# Substitutions in a nanobody modelled against a bacterial cytochrome c

Target, bacterial cytochrome c: MTRHVVTLALLLASPLAFAQDQGKALYTANCMACHGAKGDGNGPAAIALDPKPRSFSDAAFWEGKTNEDIKKVIKTGKPGTAMAPFPQLSDADVAALTTYLRTFEPKP

Starting nanobody, numbered sequentially along the chain: QVQLQESGGGLVQAGGSLRLSCVASGRIPENDTKVWFRQAPGKERKFVAAIMVFQTIYAESVKGRFTISRDNAKNTVHLQMNSLKPEDTAVYYCHSDGGLDDEEYWGKGTQVTVSS

A model of the two together, with the target as the first chain:
């Protein structure tokens, strides 16, 4: 009884739940001021930016985008804009953040 | 139970300086994003500056004059305001979006008055 209960409890603390929390925390700390809590490009700092921040709620943005395209932008930024590179984020952090950004993609 | 308290406002002549502080209490992530807004009488609240983990952002009207900084040991964010102009006159608010709990937190504001 106790050995099977311990095994079942470990499965309930899945790695997927940790990845979602990490991605949201990274977004809040690094992205939200510009891209907004809803990912709509209307964060509190957005009015100060030219060009305006990307909306992740725009279906056209996601057309043809791979996770590797997203990770590249996070790592290298967009030269000539306020979207600075984040070379200090680990590959695991960048992956978690990318997964969280996908949650803003409009569903058909 | 997150509370934000602004201080450091006052009356200053044009060309002068003030340093605002925003002290956070309660459970706030160390790397929480803080934003300064200001609101002149009869106007909408406007963005002034933001500080994130690796980046600061400024409204165009304050670039080169205002500096936002953070002292994580004291849960404090500062806004150093130099070369003040009468159009900087406003109530200055500190804002935090609270991170994972999806709550927005606002201070009560501190008045800045710049006389000509």
């Amino acid at each position: 009884m106790t050995r099977h209960v311990v095994t079942l409890a470990l499965l309930l603390a899945s790695p997927l739940a940790f990845a979602q929390d990490q991605g949201k925390a990274l977004y809040t700390a690094n992205c939200m001021a510009c891209h907004g809590a809803k990912g709509d490009g209307n964060g509190p700092a957005a009015i100060a930016l030219d060009p305006k921040p990307r909306s992740f709620s725009d279906a056209a943005f996601w057309e043809g985008k791979t996770n590797e395209d997203i990770k590249k932008v996070i790592k290298t930024g967009k030269p000539g804009t306020a979207m600075a590179p984040f070379p200090q984020l680990s590959d695991a952090d960048v992956a978690a953040l990318t997964t969280y950004l996908r949650t803003f993609e409009p569903k058909p | 139970q997150v509370q934000l308290q602004e201080s450091g406002g006052g009356l200053v002549q044009a060309g002068g300086s003030l340093r605002l502080s925003c002290v956070a209490s309660g459970r706030i992530p160390e790397n929480d994003t803080k934003v300064w807004f200001r609101q002149a009488p009869g106007k909408e609240r406007k963005f002034v500056a933001a500080i994130m983990v690796f980046q600061t952002i400024y409204a165009e009207s304050v670039k080169g004059r205002f500096t936002i900084s953070r002292d994580n040991a004291k849960n404090t964010v500062h806004l150093q305001m130099n070369s003040l102009k009468p159009e900087d006159t406003a109530v200055y608010y500190c804002h935090s979006d609270g991170g994972l709990d999806d709550e927005e937190y606002w201070g009560k504001g501190t008045q800045v008055t710049v006389s000509s």

All structures and outcomes were computed by prediction, and none was measured in a laboratory.

## 1. Candidate N31I/I57L/G99F/L100R

In the binder, N31 (CDR1) and G99 (CDR3) grazed target A29 and T28, respectively. I57 (CDR2) lay against target C34, A45 and L49, and L100 (CDR3) against K24 and A25. The substitutions were predicted to weaken binding. No reliable pose emerged, although arginine near target K24 may have introduced repulsion.

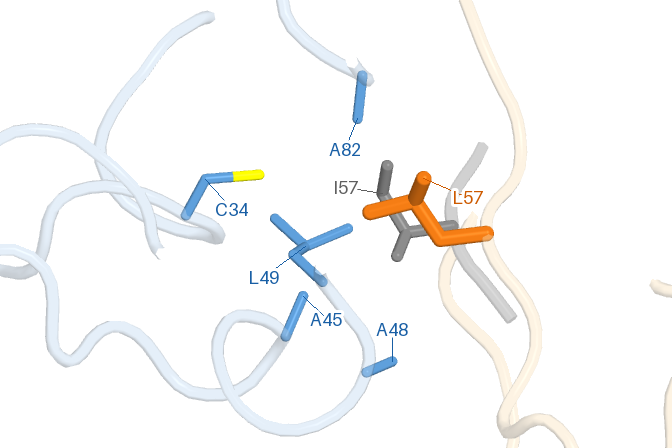
I57L near target C34, A45 and L49, with the old side chain gray, the new one orange and target residues blue. The close-ups each come from a single predicted structure, whose polar contacts are dashed; the text counts only contacts that most of the models share.

## 2. Candidate Q55S/G99T

Q55 in CDR2 hydrogen-bonded to the backbone of target A82, while G99 skimmed T28. Predicted binding was reduced, and the starting design remained the parent sequence. The pose was uncertain; serine may have been too short to reach A82.

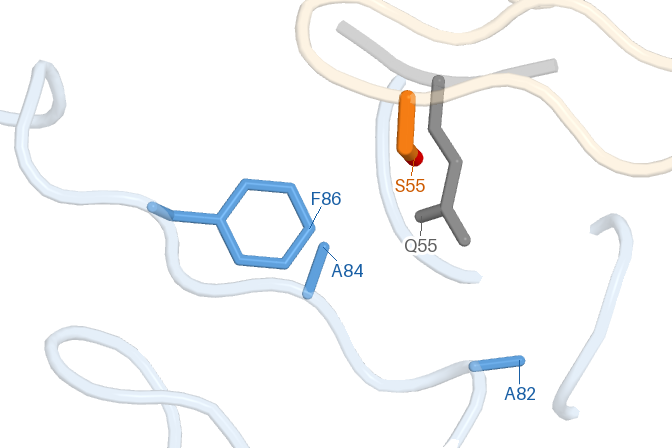
Q55S near target A82, A84 and F86.

## 3. Candidate V53Q/D97E

V53 (CDR2) rested on target A29, and D97 (CDR3) on target M32. The pair gave a large predicted gain and became the parent sequence. Q53 still covered A29 but added a backbone-to-backbone hydrogen bond with it and a hydrogen bond to target N30, while E97 stayed on M32. Glutamine's reach and polar amide plausibly suited this helix, though neither substitution was tested alone.

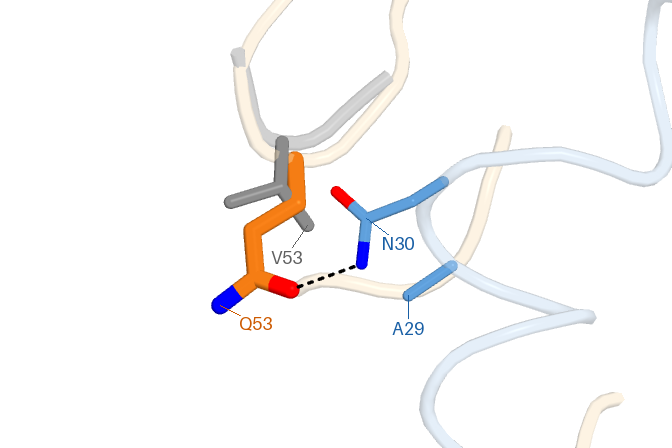
V53Q beside target A29 and N30.

## 4. Candidate M52F/F54N

In CDR2, M52 contacted target A33, and F54 lay across target N30, F86 and Q88. A large predicted loss followed, with no dependable pose. A rigid ring at 52 might have crowded A33, and asparagine offered much less surface than phenylalanine at 54.

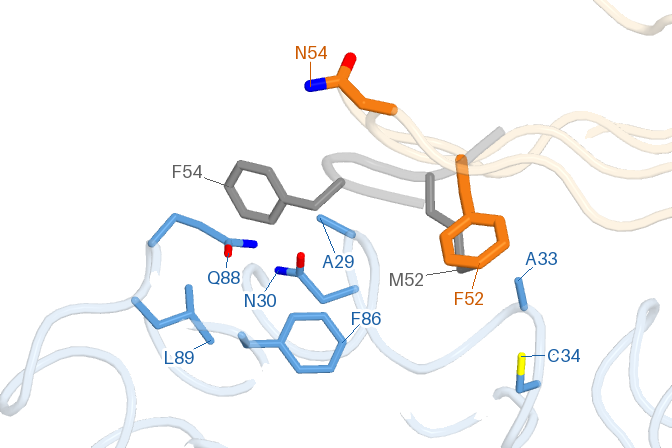
M52F/F54N near target N30, A33, F86 and Q88.

## 5. Candidate Q55R/I57L/L100D

Q55 bonded to the backbone of target A82, I57 touched target A45 and L49, and L100 touched A25. This combination was expected to hurt binding. R55 hydrogen-bonded to the backbones of target A82, A84 and P85 and leaned on A84 and F86, but L57 and D100 made only glancing contacts. The extra hydrogen bonds may not have offset the looser packing.

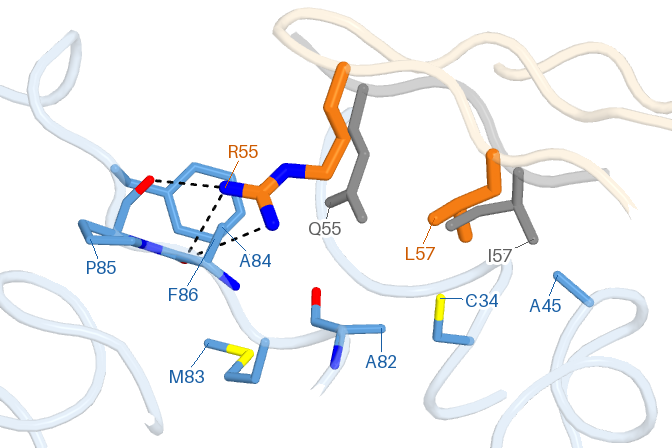
Q55R/I57L near target C34, A45, A82, A84 and P85.

## 6. Candidate D32N/G99P

D32 in CDR1 had no persistent partner, and G99 brushed target T28. The candidate was predicted to weaken binding. N32 only grazed target T28, and P99 only grazed K24, so the contacts left the loss unexplained.

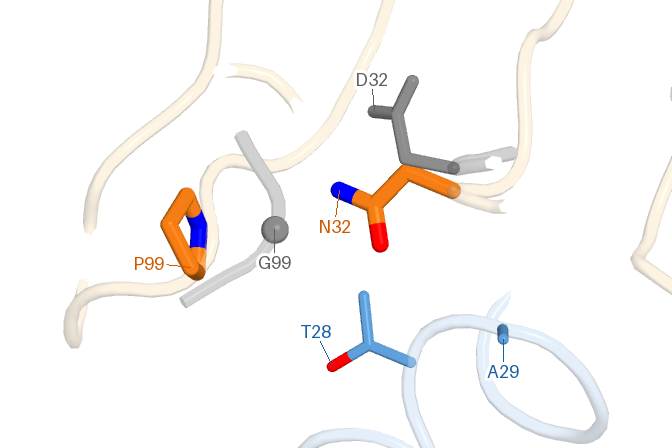
D32N/G99P near target T28 and A29.

## 7. Candidate T33P/L100D/D102A

T33 (CDR1) hydrogen-bonded to the backbone of target T28, L100 contacted target A25, and D102 (CDR3) formed a salt bridge with K24. Predicted binding was improved, and all three substitutions were carried forward.

P33 fitted against target T28, M32 and A33, and binder M52 gained contact with C34. D100 took over the K24 salt bridge and added a backbone hydrogen bond, leaving A102 to skim target A37. Proline's compact nonpolar ring probably suited the helix surface. D100 had not formed this bridge in candidate 5, which retained D102, so its role seemed to depend on the accompanying residues.

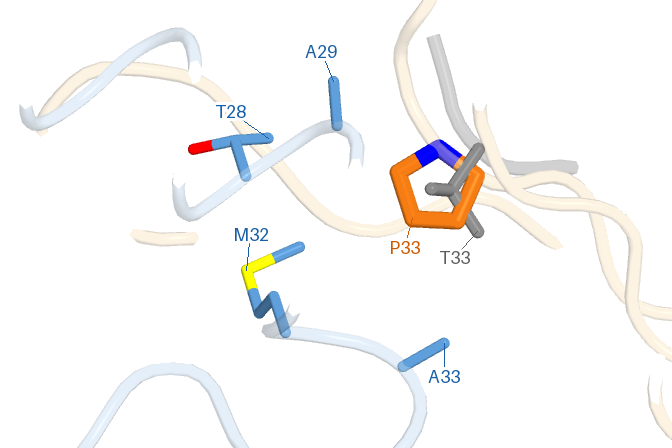
T33P beside target T28, M32 and A33.

## 8. Candidate N31H/A50N/F54L/G98H

N31 lightly touched target A29, A50 (CDR2) target A45, and G98 (CDR3) target T28 and M32; F54 covered N30 and Q88. Predicted binding fell sharply.

N50 met target A45, and L54 reached N30, F86, Q88 and L89, with a backbone hydrogen bond to N30. H31 remained marginal and H98 found no lasting partner. Meanwhile, binder F47 lost target P44, I57 lost A45, and Q55 lost its bond to A82. The local gains may have come at the cost of shifting the binder.

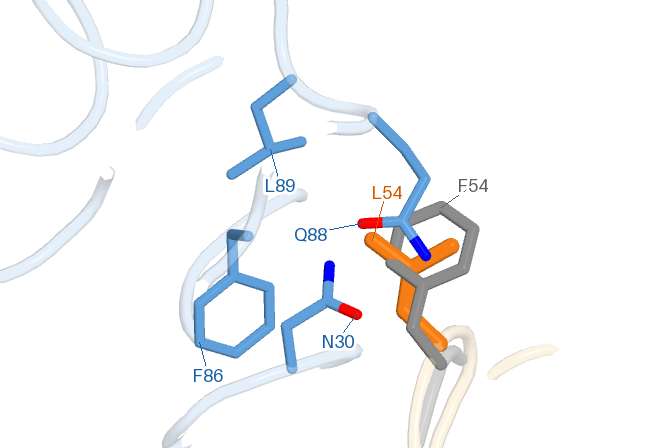
F54L among target N30, F86, Q88 and L89.

## 9. Candidate N31Y/D32N/G98D

D32 now rested on target T28, while N31 grazed target A29 and G98 grazed T28 and M32. Predicted binding was essentially unchanged, and the parent sequence was retained. Y31 and N32 touched the target only faintly and D98 had no stable contact, suggesting that these positions were peripheral.

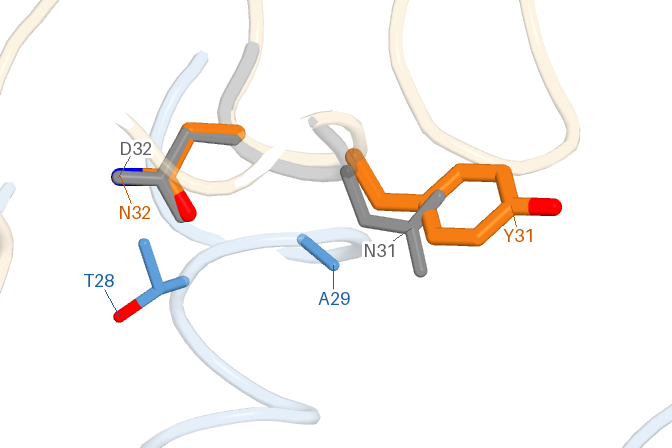
N31Y/D32N near target T28 and A29.

## 10. Candidate D32R/P33K/I57L/Y58T

D32 contacted target T28, and P33 sat on T28, M32 and A33. I57 touched target A45 and L49, while Y58 (CDR2) skimmed A48. The set was predicted to weaken binding greatly and yielded no trustworthy pose. Lysine may have fitted poorly in proline's largely nonpolar site, and added positive charge could have been unfavorable near target K24.

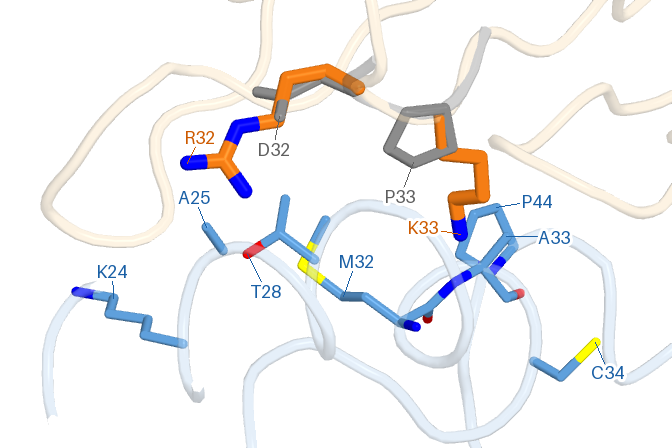
D32R/P33K, laid onto the parent's pose, near target K24, T28, M32 and A33.

## 11. Candidate N31I/P33Y/F54N/G99Y

P33 lay on target T28, M32 and A33, and F54 on N30 and Q88; N31 and G99 just reached target A29 and K24, respectively. The result was a large predicted loss.

I31 contacted target A29, and Y99 contacted K24 and T28. Y33 exchanged T28 for P44, and N54 kept only Q88. Binder E97 left M32, and D100 lost its backbone hydrogen bond to K24. The two tyrosines may have displaced CDR3 while the smaller residue at 54 gave up packing.

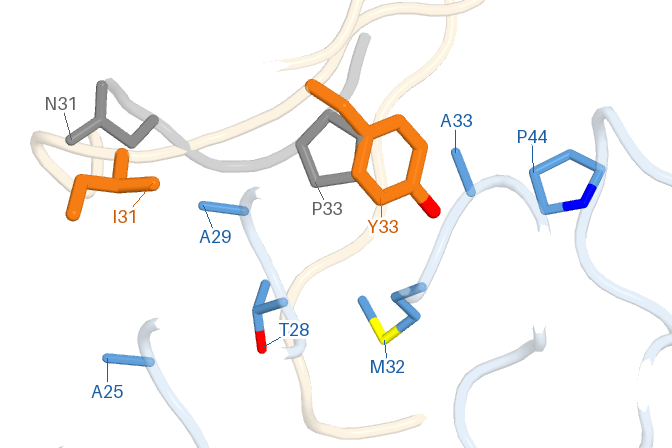
N31I/P33Y near target A29, M32, A33 and P44.

## 12. Candidate G99P/E104D

G99 brushed target K24, and E104 in CDR3 had no regular partner. The predicted effect on binding was neutral, so neither substitution was kept. P99 settled against target K24 and T28, but binder D100 lost its backbone hydrogen bond to K24, and the two changes may have cancelled. D104 remained unengaged.

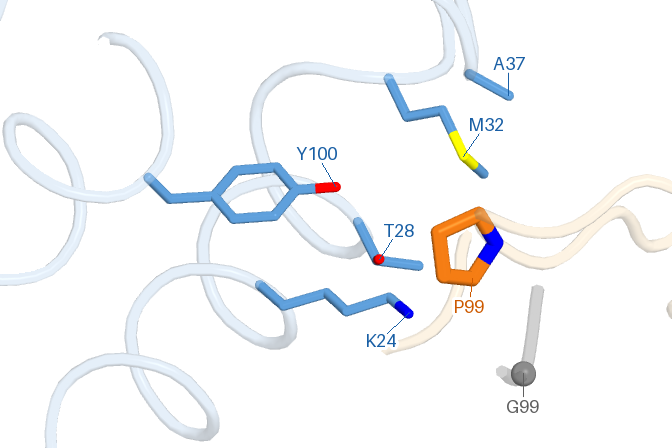
G99P near target K24, T28 and M32, with the old binder laid onto the new pose.

## 13. Candidate N31Y/I57L/G98D/G99P

I57 rested on target A45 and L49. N31 grazed target A29, G98 grazed T28 and M32, and G99 grazed K24. Together the substitutions were predicted to strengthen binding, and this became the parent sequence.

P99 lay against target T28 and M32, whereas Y31, L57 and D98 made only light contacts. Binder E97 gained packing and a backbone hydrogen bond at target A37, and A102 met K38, although F47 lost P44 and I47, and M52 lost C34. Each substitution had appeared in a neutral or poorer candidate, so the gain probably depended on the combination, perhaps through a reshaped CDR3.

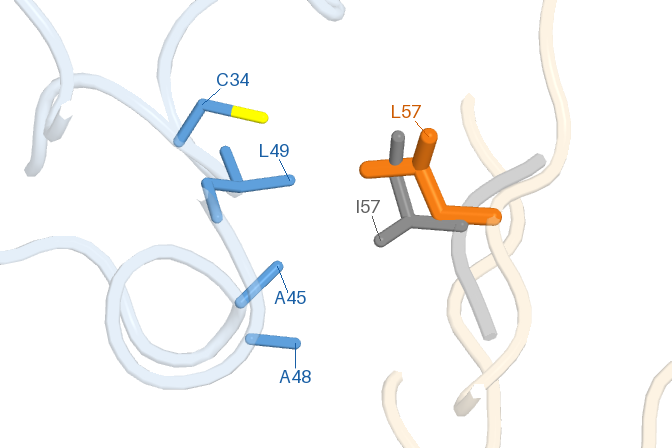
I57L near target C34, A45 and L49.

## 14. Candidate P33Y/F54A

P33 touched target T28 and M32, and F54 touched N30 and Q88. Predicted binding was greatly reduced. Y33 again abandoned T28, lying on target M32, A33 and P44, while A54 scarcely reached the target and binder E97 lost its packing on A37. Excess bulk at 33 and too little at 54 were both plausible causes.

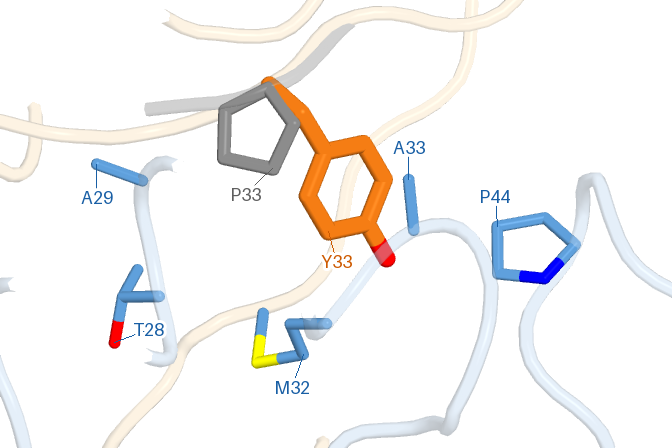
P33Y near target T28, M32, A33 and P44.

## 15. Candidate M52W/Q53N/F54R/A102E

M52 contacted target A33, Q53 bonded to A29 and N30, F54 covered N30 and Q88, and A102 touched K38. The substitutions were expected to hurt binding severely.

W52 stayed on target A33, and E102 contacted A37 and K38. N53 kept the N30 bond but not the A29 backbone bond, R54 had no consistent partner, and binder P33 lost T28. A loosened CDR2 probably outweighed the added contacts.

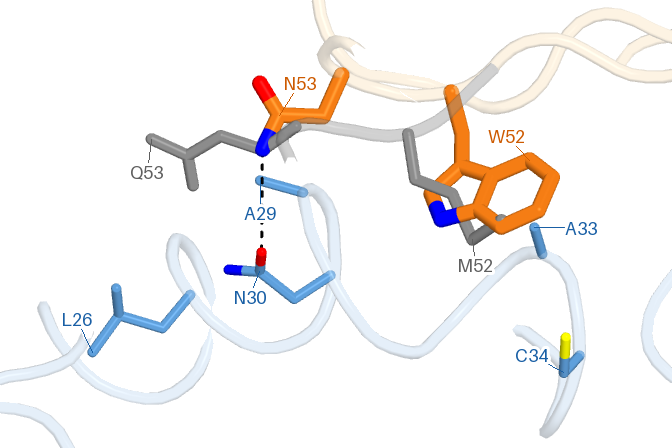
M52W/Q53N near target A29, N30 and A33.

## 16. Candidate P99G/A102G

P99 rested on target T28 and M32, and A102 on K38. This pair produced a predicted loss. Both glycines merely skimmed the target, and binder P33 lost T28. Removing the side chains probably cost packing and made CDR3 more flexible.

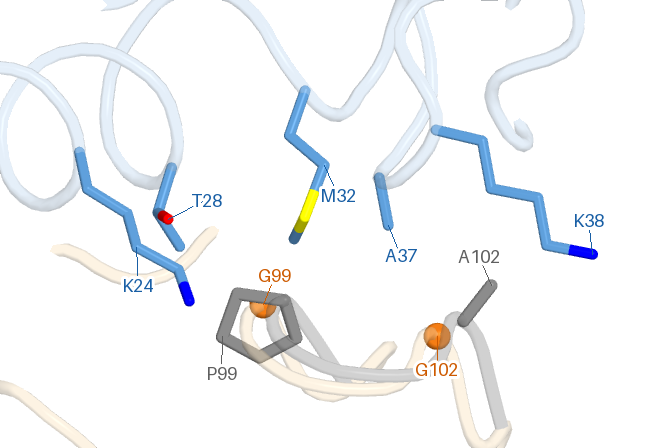
P99G/A102G near target T28, M32, A37 and K38.

## What the predictions favored

Candidate 13 was the best design overall, with a confidently modelled interface and far better predicted binding than the start. It carried N31Y/T33P/V53Q/I57L/D97E/G98D/G99P/L100D/D102A.

Final sequence: QVQLQESGGGLVQAGGSLRLSCVASGRIPEYDPKVWFRQAPGKERKFVAAIMQFQTLYAESVKGRFTISRDNAKNTVHLQMNSLKPEDTAVYYCHSEDPDDAEEYWGKGTQVTVSS

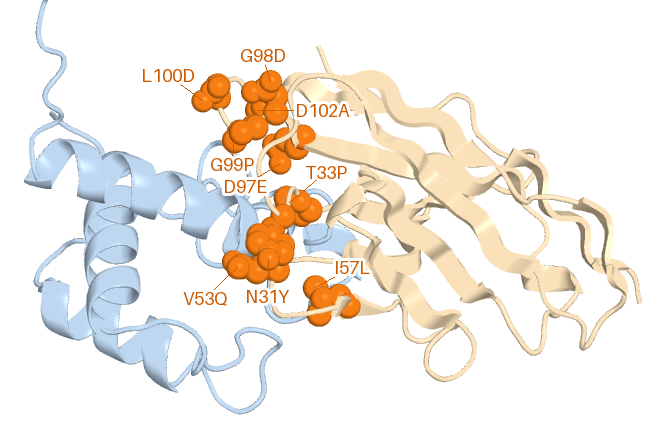
The final complex, with the target pale blue, the binder pale orange and side chains that differ from the start as orange spheres.

The predictions favored compact nonpolar residues against the target helix bearing T28, M32 and A33, supplied by binder P33, P99 and M52. Polar residues flanked this patch: Q53 hydrogen-bonded to target A29 and N30, E97 reached the A37 backbone, and D100 paired with K24. The binder's aromatic F54 covered target N30 and Q88, with Q55 against F86. Binder V35, F37 and H95 met target P44, F47 met A45 and A48, and A102 met K38; of these, only position 102 was varied.

The predictions disfavored replacing binder F54, placing tyrosine or lysine at 33, or putting an aromatic ring at 52, as every such candidate showed a large predicted loss. Serine or arginine at 55, and added positive charge near target K24, also accompanied predicted losses. Because substitutions always came in groups, these preferences were inferences, and additional contacts did not by themselves ensure better predicted binding.